# Mutating a minibinder against FMN reductase RutF

The target is FMN reductase (NADH) RutF from *Cupriavidus*.

Target sequence: MVDKTSFREAMAGLGAAVNIITSNGEGGLAGCTVSAVCGITDEPPTLLVCINRGSKNNEVVRENGCLCVNVLAADQQDAAIRFSSKSVSVEERFADVEWDRLVTGAPVIAGTVSALDCEVASMMDVGTHTMFLCEIKAVRTRNDRDALIYFGRNFHSVEAPAVKGAVAA

Starting binder sequence: MEGYNRNELKAIASMLQRFINYLAAMDPEDEDDAFVMTLFGIDPEATKEEREQTLRELKEARDEALRLLS

Computed backbone of the complex, before any changes:
Amino acid sequence: MVDKTSFREAMAGLGAAVNIITSNGEGGLAGCTVSAVCGITDEPPTLLVCINRGSKNNEVVRENGCLCVNVLAADQQDAAIRFSSKSVSVEERFADVEWDRLVTGAPVIAGTVSALDCEVASMMDVGTHTMFLCEIKAVRTRNDRDALIYFGRNFHSVEAPAVKGAVAA
Amino acid sequence: MEGYNRNELKAIASMLQRFINYLAAMDPEDEDDAFVMTLFGIDPEATKEEREQTLRELKEARDEALRLLS
């Protein structure tokens, strides 16, 4: 039987992408660092995003009906920390990031590995969380950014693939 | 949970299982584990009683999703 300590060490080995969820609209501006994101299907292209029900970001996303999943690059770990800190207001969180919009109105943070701009199609409250089912309406993707991973209780950089323009063409 | 298609139910069950695993395994007194809990929206400052209740609710929801998939 695997004991609790061994299980805990094994779980620390599961790398997690680090994302910032952003939203803006009738409910105002929201932004929080989240790893609880996964794909559901590509027809239509849909994500699951999970946010704690006690978070003001949850209420704002619920009111706005939109969010962007900003997949962070390795040099954006200070933003990841800032957007996860309860002591940092939403205004302070956004003060040091450049962002624009794609189609839903949700902020799209500049310089990320990718951004997935979504409408919230439905939601389900489960225990302490809301699971937002989000249809992806637009994307911005780069392949020249090192990815930010949380693994082994630390932030790590995963090197972007070399992009040469043309493969041996 | 009735009205979600099979792909949605799979994603829901998978994410619920991840929450269960993190909540069961992590030590909120460890700052690094507390950060992981935060990344998954789990309050590291919750009491032991609150965590146990949350764990029960997550397991019930996971079991319902799995039943609908079976």

All structures and binding changes here are computed predictions, unconfirmed by measurement.

## Contacts along the three helices

Binder Ile12 rests on target Met124 and Met131, while binder Leu39 touches target Thr33 and Tyr150 and shares a backbone hydrogen bond with Ser35. Is I12W/L39Y likely to harm binding?

Yes, likely severely, and no reliable complex is modelled. Either larger ring could crowd its site. The starting design remains the parent, meaning the best design so far, from which the next mutant is made.

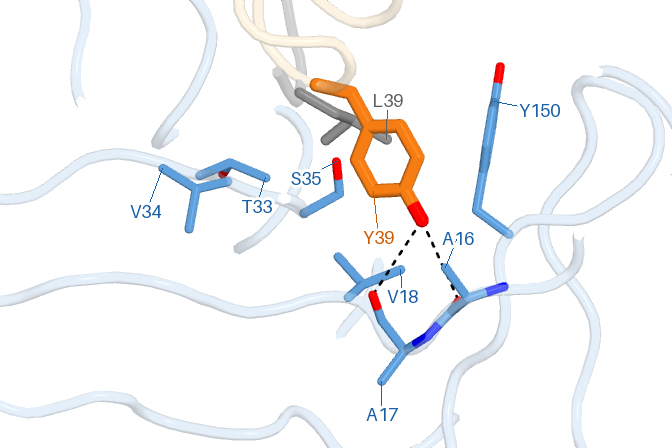
L39Y near target Thr33, Ser35 and Tyr150, with the old side chain gray, the new one orange and target residues blue. Each close-up shows one of several predicted models, with close polar atoms joined by dashes; only those that persist from model to model count as bonds in the text.

Binder Glu8 lies against target Ile40 and Leu133, and binder Leu39 against target Thr33 and Tyr150. Gain, loss or no change from E8A/L39N?

A large predicted loss, with the binder's placement uncertain. Both mutations remove packing surface, though their effects cannot be separated.

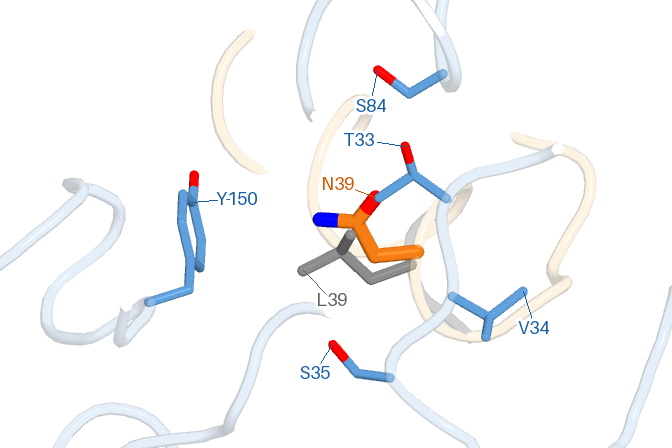
L39N beside target Thr33, Ser35 and Tyr150.

Binder Leu16, in helix 1, touches target Val126 and Met131. Is the L16Y mutant at least as good as the parent?

No, it is predicted to fall short. The tyrosine keeps only Met131, and its long, polar-tipped side chain may suit this nonpolar patch less well.

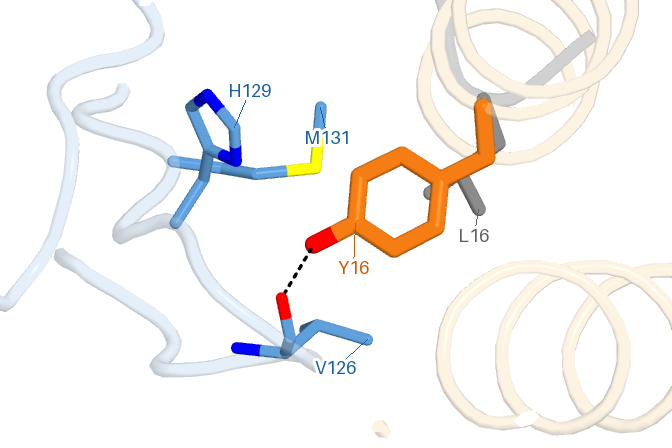
L16Y with target Val126, His129 and Met131.

Binder Glu57, in helix 3, leans on target Gly127. Does E57N disrupt association?

Yes, weaker association is predicted. Asparagine only grazes Gly127, probably because it is too short to lie against that loop.

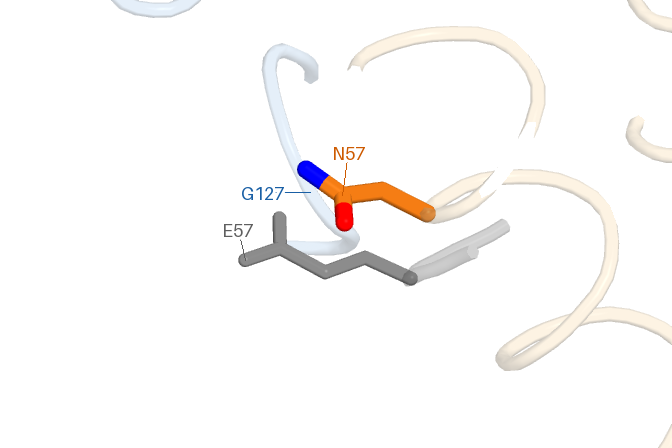
E57N next to target Gly127.

Binder Ile12 contacts target Met124 and Met131, and binder Asp33 forms salt bridges with target Arg8 and Arg153. What would you expect from I12F/D33Q?

Expect weaker binding. The phenylalanine trades target Met131 for Leu48, the glutamine finds no lasting partner, and binder Asp30 also loses its bridge to target Arg8. Lost charge pairing is a plausible cause, but the ring may contribute.

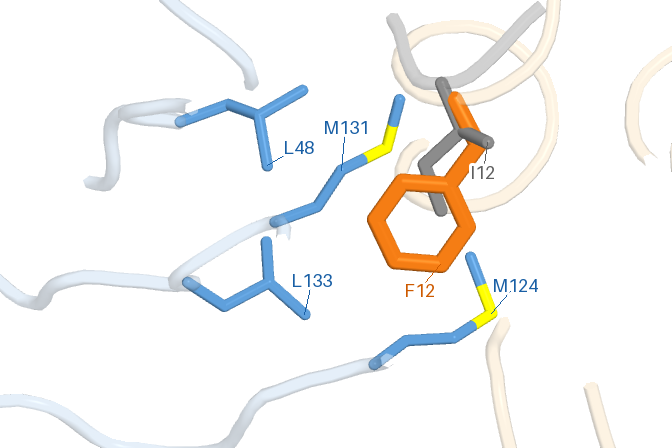
I12F among target Leu48, Met124, Met131 and Leu133.

Binder Phe40, in helix 2, covers target Ser35 and Ala36, and its backbone hydrogen-bonds to His129. Does F40A weaken or strengthen the grip?

It weakens the predicted grip. Alanine merely brushes His129, and several helix 1 contacts disappear, suggesting that the ring helps seat the whole binder.

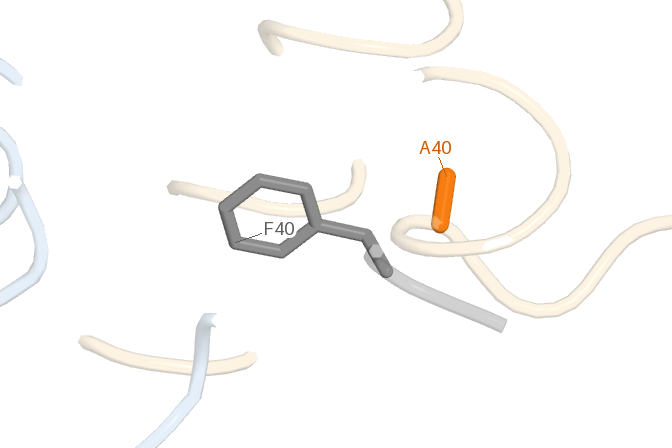
F40A with the parent laid onto the new pose and no target residue near enough to draw.

Binder Leu39 sits against target Thr33 and Tyr150, while binder Ile42, in the following loop, skims target Asn52 and His129. Is L39Y/I42S likely to be harmful?

Yes, likely very harmful, and no dependable pose emerges. All three mutants replacing Leu39 share this result, which implicates the leucine, although none changes it alone.

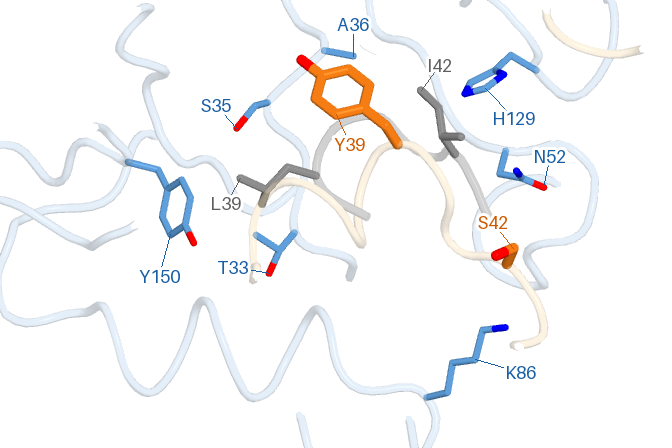
L39Y/I42S laid onto the parent's pose, near target Ser35, Asn52, His129 and Tyr150.

## Helix 3 and the target's His129 region

Binder Leu58 scarcely reaches target Val126. Gain, loss or no change from L58F?

A large predicted gain. Phenylalanine packs against target Val126 and His129, and binder Ala61 and Ala25 pick up target Val126 and Arg8, respectively. The larger ring probably fills space that leucine leaves open. L58F is carried forward into the new parent.

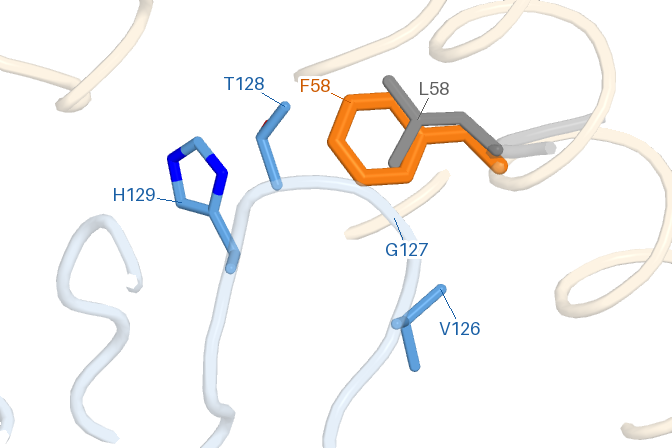
L58F alongside target Val126, Gly127, Thr128 and His129.

## The target-facing sides of helices 1 and 2

Binder Tyr22, in helix 1, rests on target Met11. Does Y22S match or beat the parent?

No, its predicted binding is weaker. Serine holds no stable contact, and binder Phe40 slips off target Ser35 and Ala36. A small polar residue may give the surrounding side chains too little support.

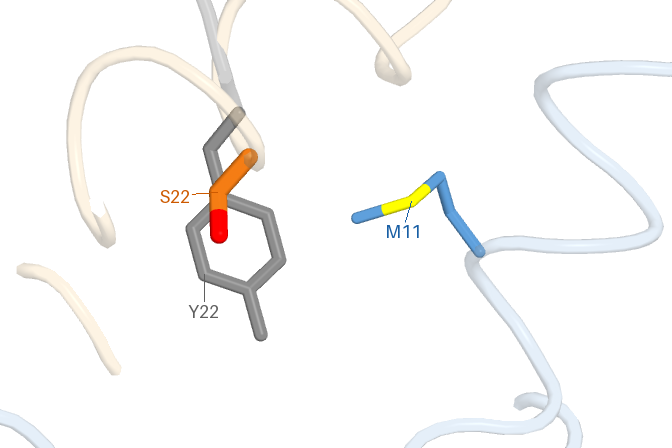
Y22S near target Met11.

Binder Ala11, in helix 1, sits against target Ile40. Does A11Q disrupt association?

Yes, the predicted disruption is severe. Glutamine still touches Ile40, but binder Asn7 loses target Thr41 and binder Asn21 loses target Met11. A longer side chain in a tight space may shift the helix.

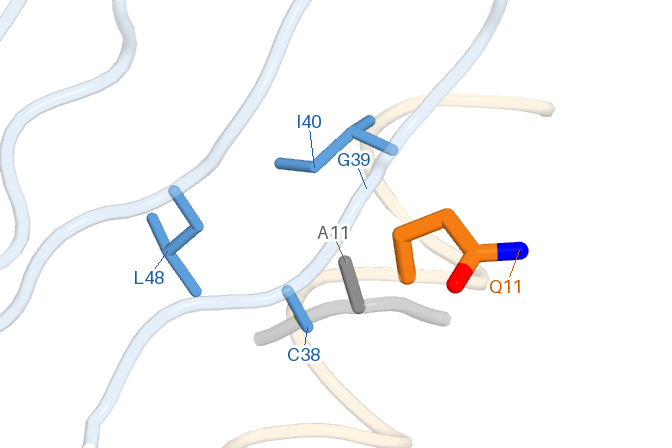
A11Q facing target Cys38, Gly39, Ile40 and Leu48.

In helix 2, binder Val36 touches target Tyr150, and binder Phe40 covers target Ala16, Ser35 and Ala36. What should V36M/F40T do?

It probably weakens binding. Methionine retains Tyr150, while threonine keeps only the backbone hydrogen bond to target His129. Binder Gly41 and Phe58 both lose their hold on that histidine. Given F40A, the missing ring is the likelier cause.

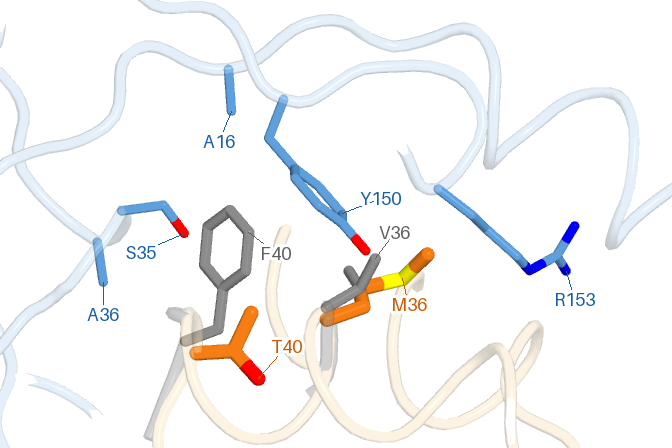
V36M/F40T with target Ala16, Ser35, Ala36 and Tyr150.

Binder Tyr22 contacts target Met11, and nearby binder Ala24 just grazes target Lys4. Does Y22I/A24E loosen or tighten the grip?

It tightens the predicted grip, yet neither new residue makes a persistent target contact, so the contacts do not explain why. Isoleucine might supply nonpolar bulk that serine lacks, or glutamate might favor the nearby positive charges, but neither is tested alone. Both mutations join L58F in the parent.

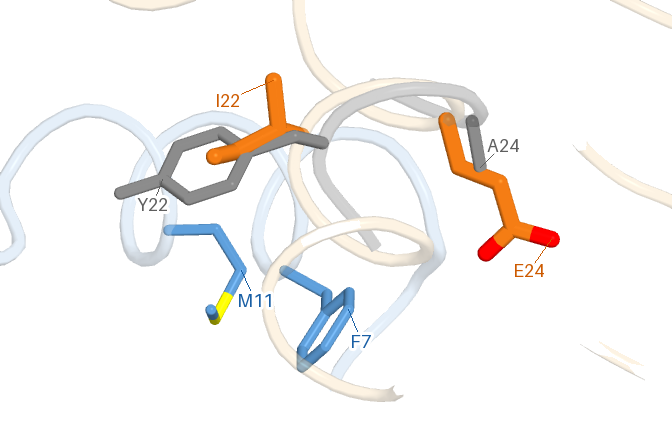
Y22I/A24E near target Phe7 and Met11.

Binder Asn7, early in helix 1, touches target Thr41, and binder Val36 touches target Tyr150. Is N7E/V36F likely to hurt binding?

No, it is likely neutral. Both contacts persist, the phenylalanine adds target Ala12, and binder Tyr4 and Arg18 gain hydrogen bonds to the target backbone. Extra contacts need not improve predicted affinity, and the parent is kept.

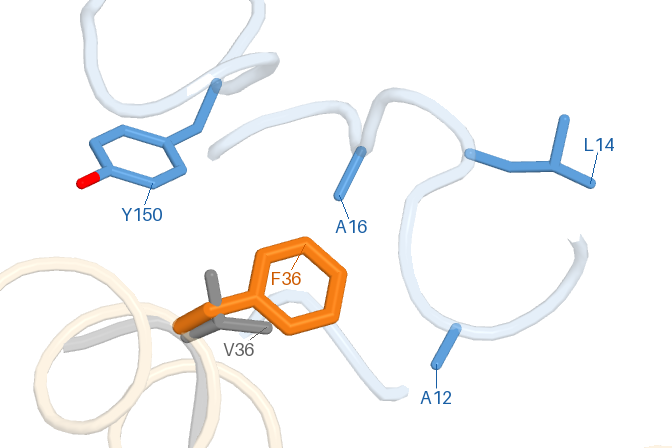
V36F among target Ala12, Leu14, Ala16 and Tyr150.

Binder Ala11 meets target Ile40, while binder Phe19 nestles against target Ala36, Cys50 and His129. Gain, loss or no change from A11I/F19Y?

A large computed loss. Isoleucine adds target Cys38 and Leu48, and tyrosine keeps the old ring's partners. As with A11Q, binder Asn7 loses target Thr41, suggesting crowding at position 11, though burying the tyrosine hydroxyl could also be costly.

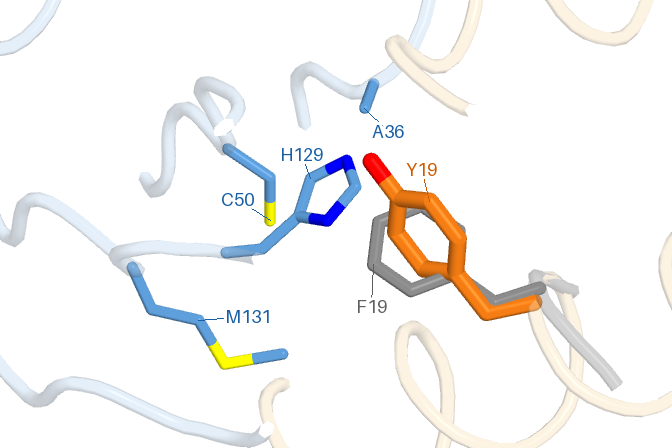
F19Y beside target Ala36, Cys50, His129 and Met131.

In the current parent, binder Leu16 touches only target Met131. Does L16Y clear the bar set by this parent?

No, it is predicted to fall far short, even though tyrosine reaches both target Val126 and Met131. It fares worse than leucine with or without the Val126 contact, so its shape or polarity is the more likely problem.

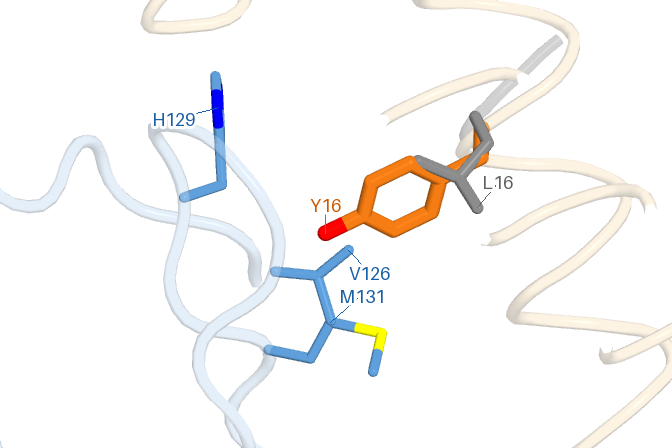
L16Y near target Val126, His129 and Met131.

## The target's strands around Tyr150, Met124 and Cys38

Binder Phe35, in helix 2, lies against target Tyr150 and Phe155. Does F35Y disrupt association?

No, modelled association is essentially unaffected. Tyrosine preserves both aromatic contacts and hydrogen-bonds to target Ser84, which may only repay the cost of taking its hydroxyl out of water. The parent keeps phenylalanine.

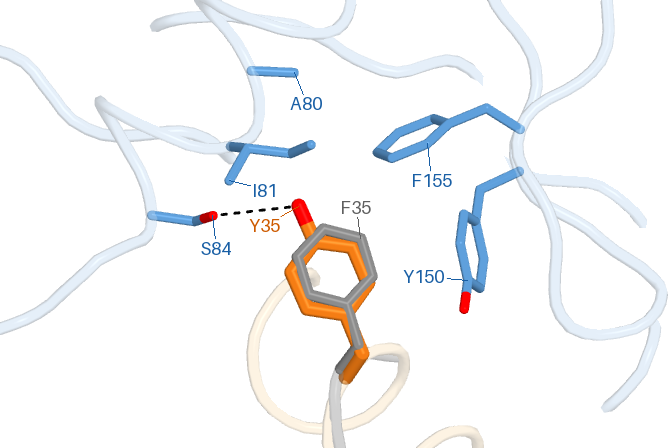
F35Y with target Ser84, Tyr150 and Phe155.

Binder Tyr4, in the N-terminal loop, rests on target Met124 and Leu133. What would you expect from Y4F?

Expect roughly unchanged binding. Phenylalanine keeps both partners, suggesting that the hydroxyl adds little. The mutation is not carried forward.

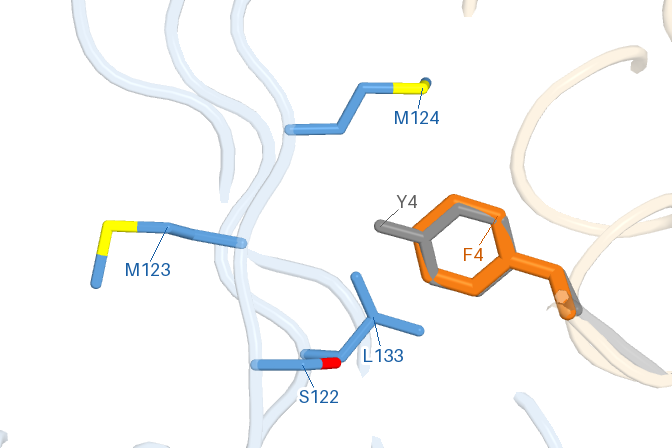
Y4F beside target Ser122, Met123, Met124 and Leu133.

Binder Met15, in helix 1, fits among target Ala36, Val37, Cys38, Leu48 and Met131, while binder Val36 touches target Tyr150. Does M15W/V36M weaken or strengthen the grip?

It greatly weakens the predicted grip. Tryptophan exchanges target Val37 for Cys50, and the new methionine keeps Tyr150, but binder Phe40 loses target Ala16 and its hydrogen bond to His129. A rigid indole may fit poorly where flexible methionine adapts, although V36M could share the blame.

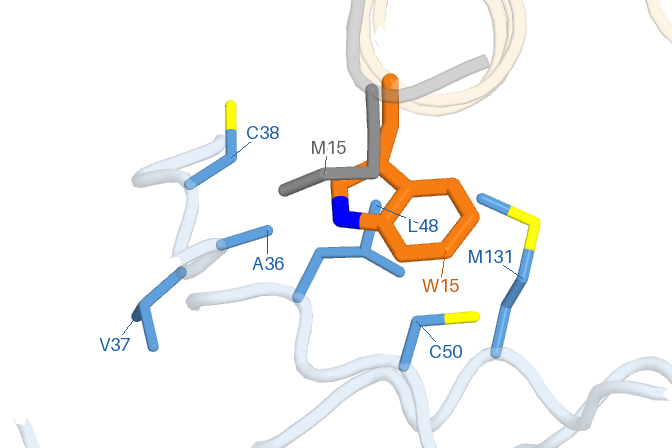
M15W among target Ala36, Val37, Cys38, Leu48, Cys50 and Met131.

## The interface as a whole

The best design carries Y22I/A24E/L58F and is predicted to bind far better than the start.

Final binder sequence: MEGYNRNELKAIASMLQRFINILEAMDPEDEDDAFVMTLFGIDPEATKEEREQTLREFKEARDEALRLLS

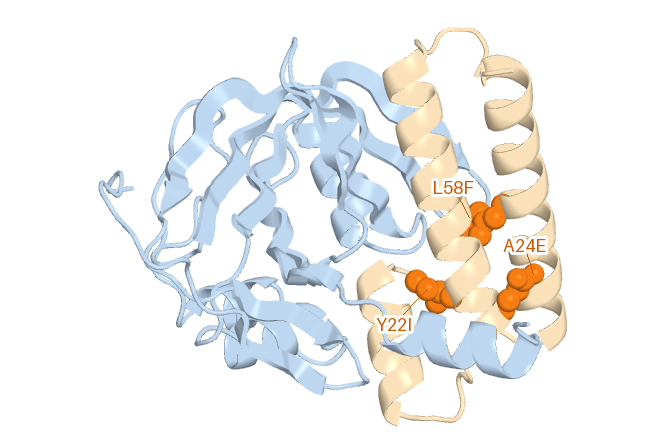
The final complex, with the target pale blue, the binder pale orange and the Y22I/A24E/L58F side chains as orange spheres.

The predictions favor nonpolar side chains closely matched in size to the target's strands. On binder helix 1, that means small Ala11 against target Ile40, flexible Met15 near target Cys38 and Leu48, and leucine rather than tyrosine at position 16. Binder Ile12 and Phe19 complete this face, and Ile22 and Glu24 are favored as a pair despite lacking direct contacts.

On helix 2, they favor Leu39 and Phe40 around target Ser35, either phenylalanine or tyrosine at position 35, and probably acidic Asp33 opposite target Arg153. On helix 3, they favor the reach of Glu57 and, most clearly, the ring of Phe58 against target Val126 and His129.

They argue against enlarging binder position 11, shrinking position 40 or placing serine at 22 and, less certainly, against replacing Leu39 or putting bulky rings at 12 and 15. Added bulk appears to pay where a gap remains, and extra contacts alone are a poor guide to predicted binding.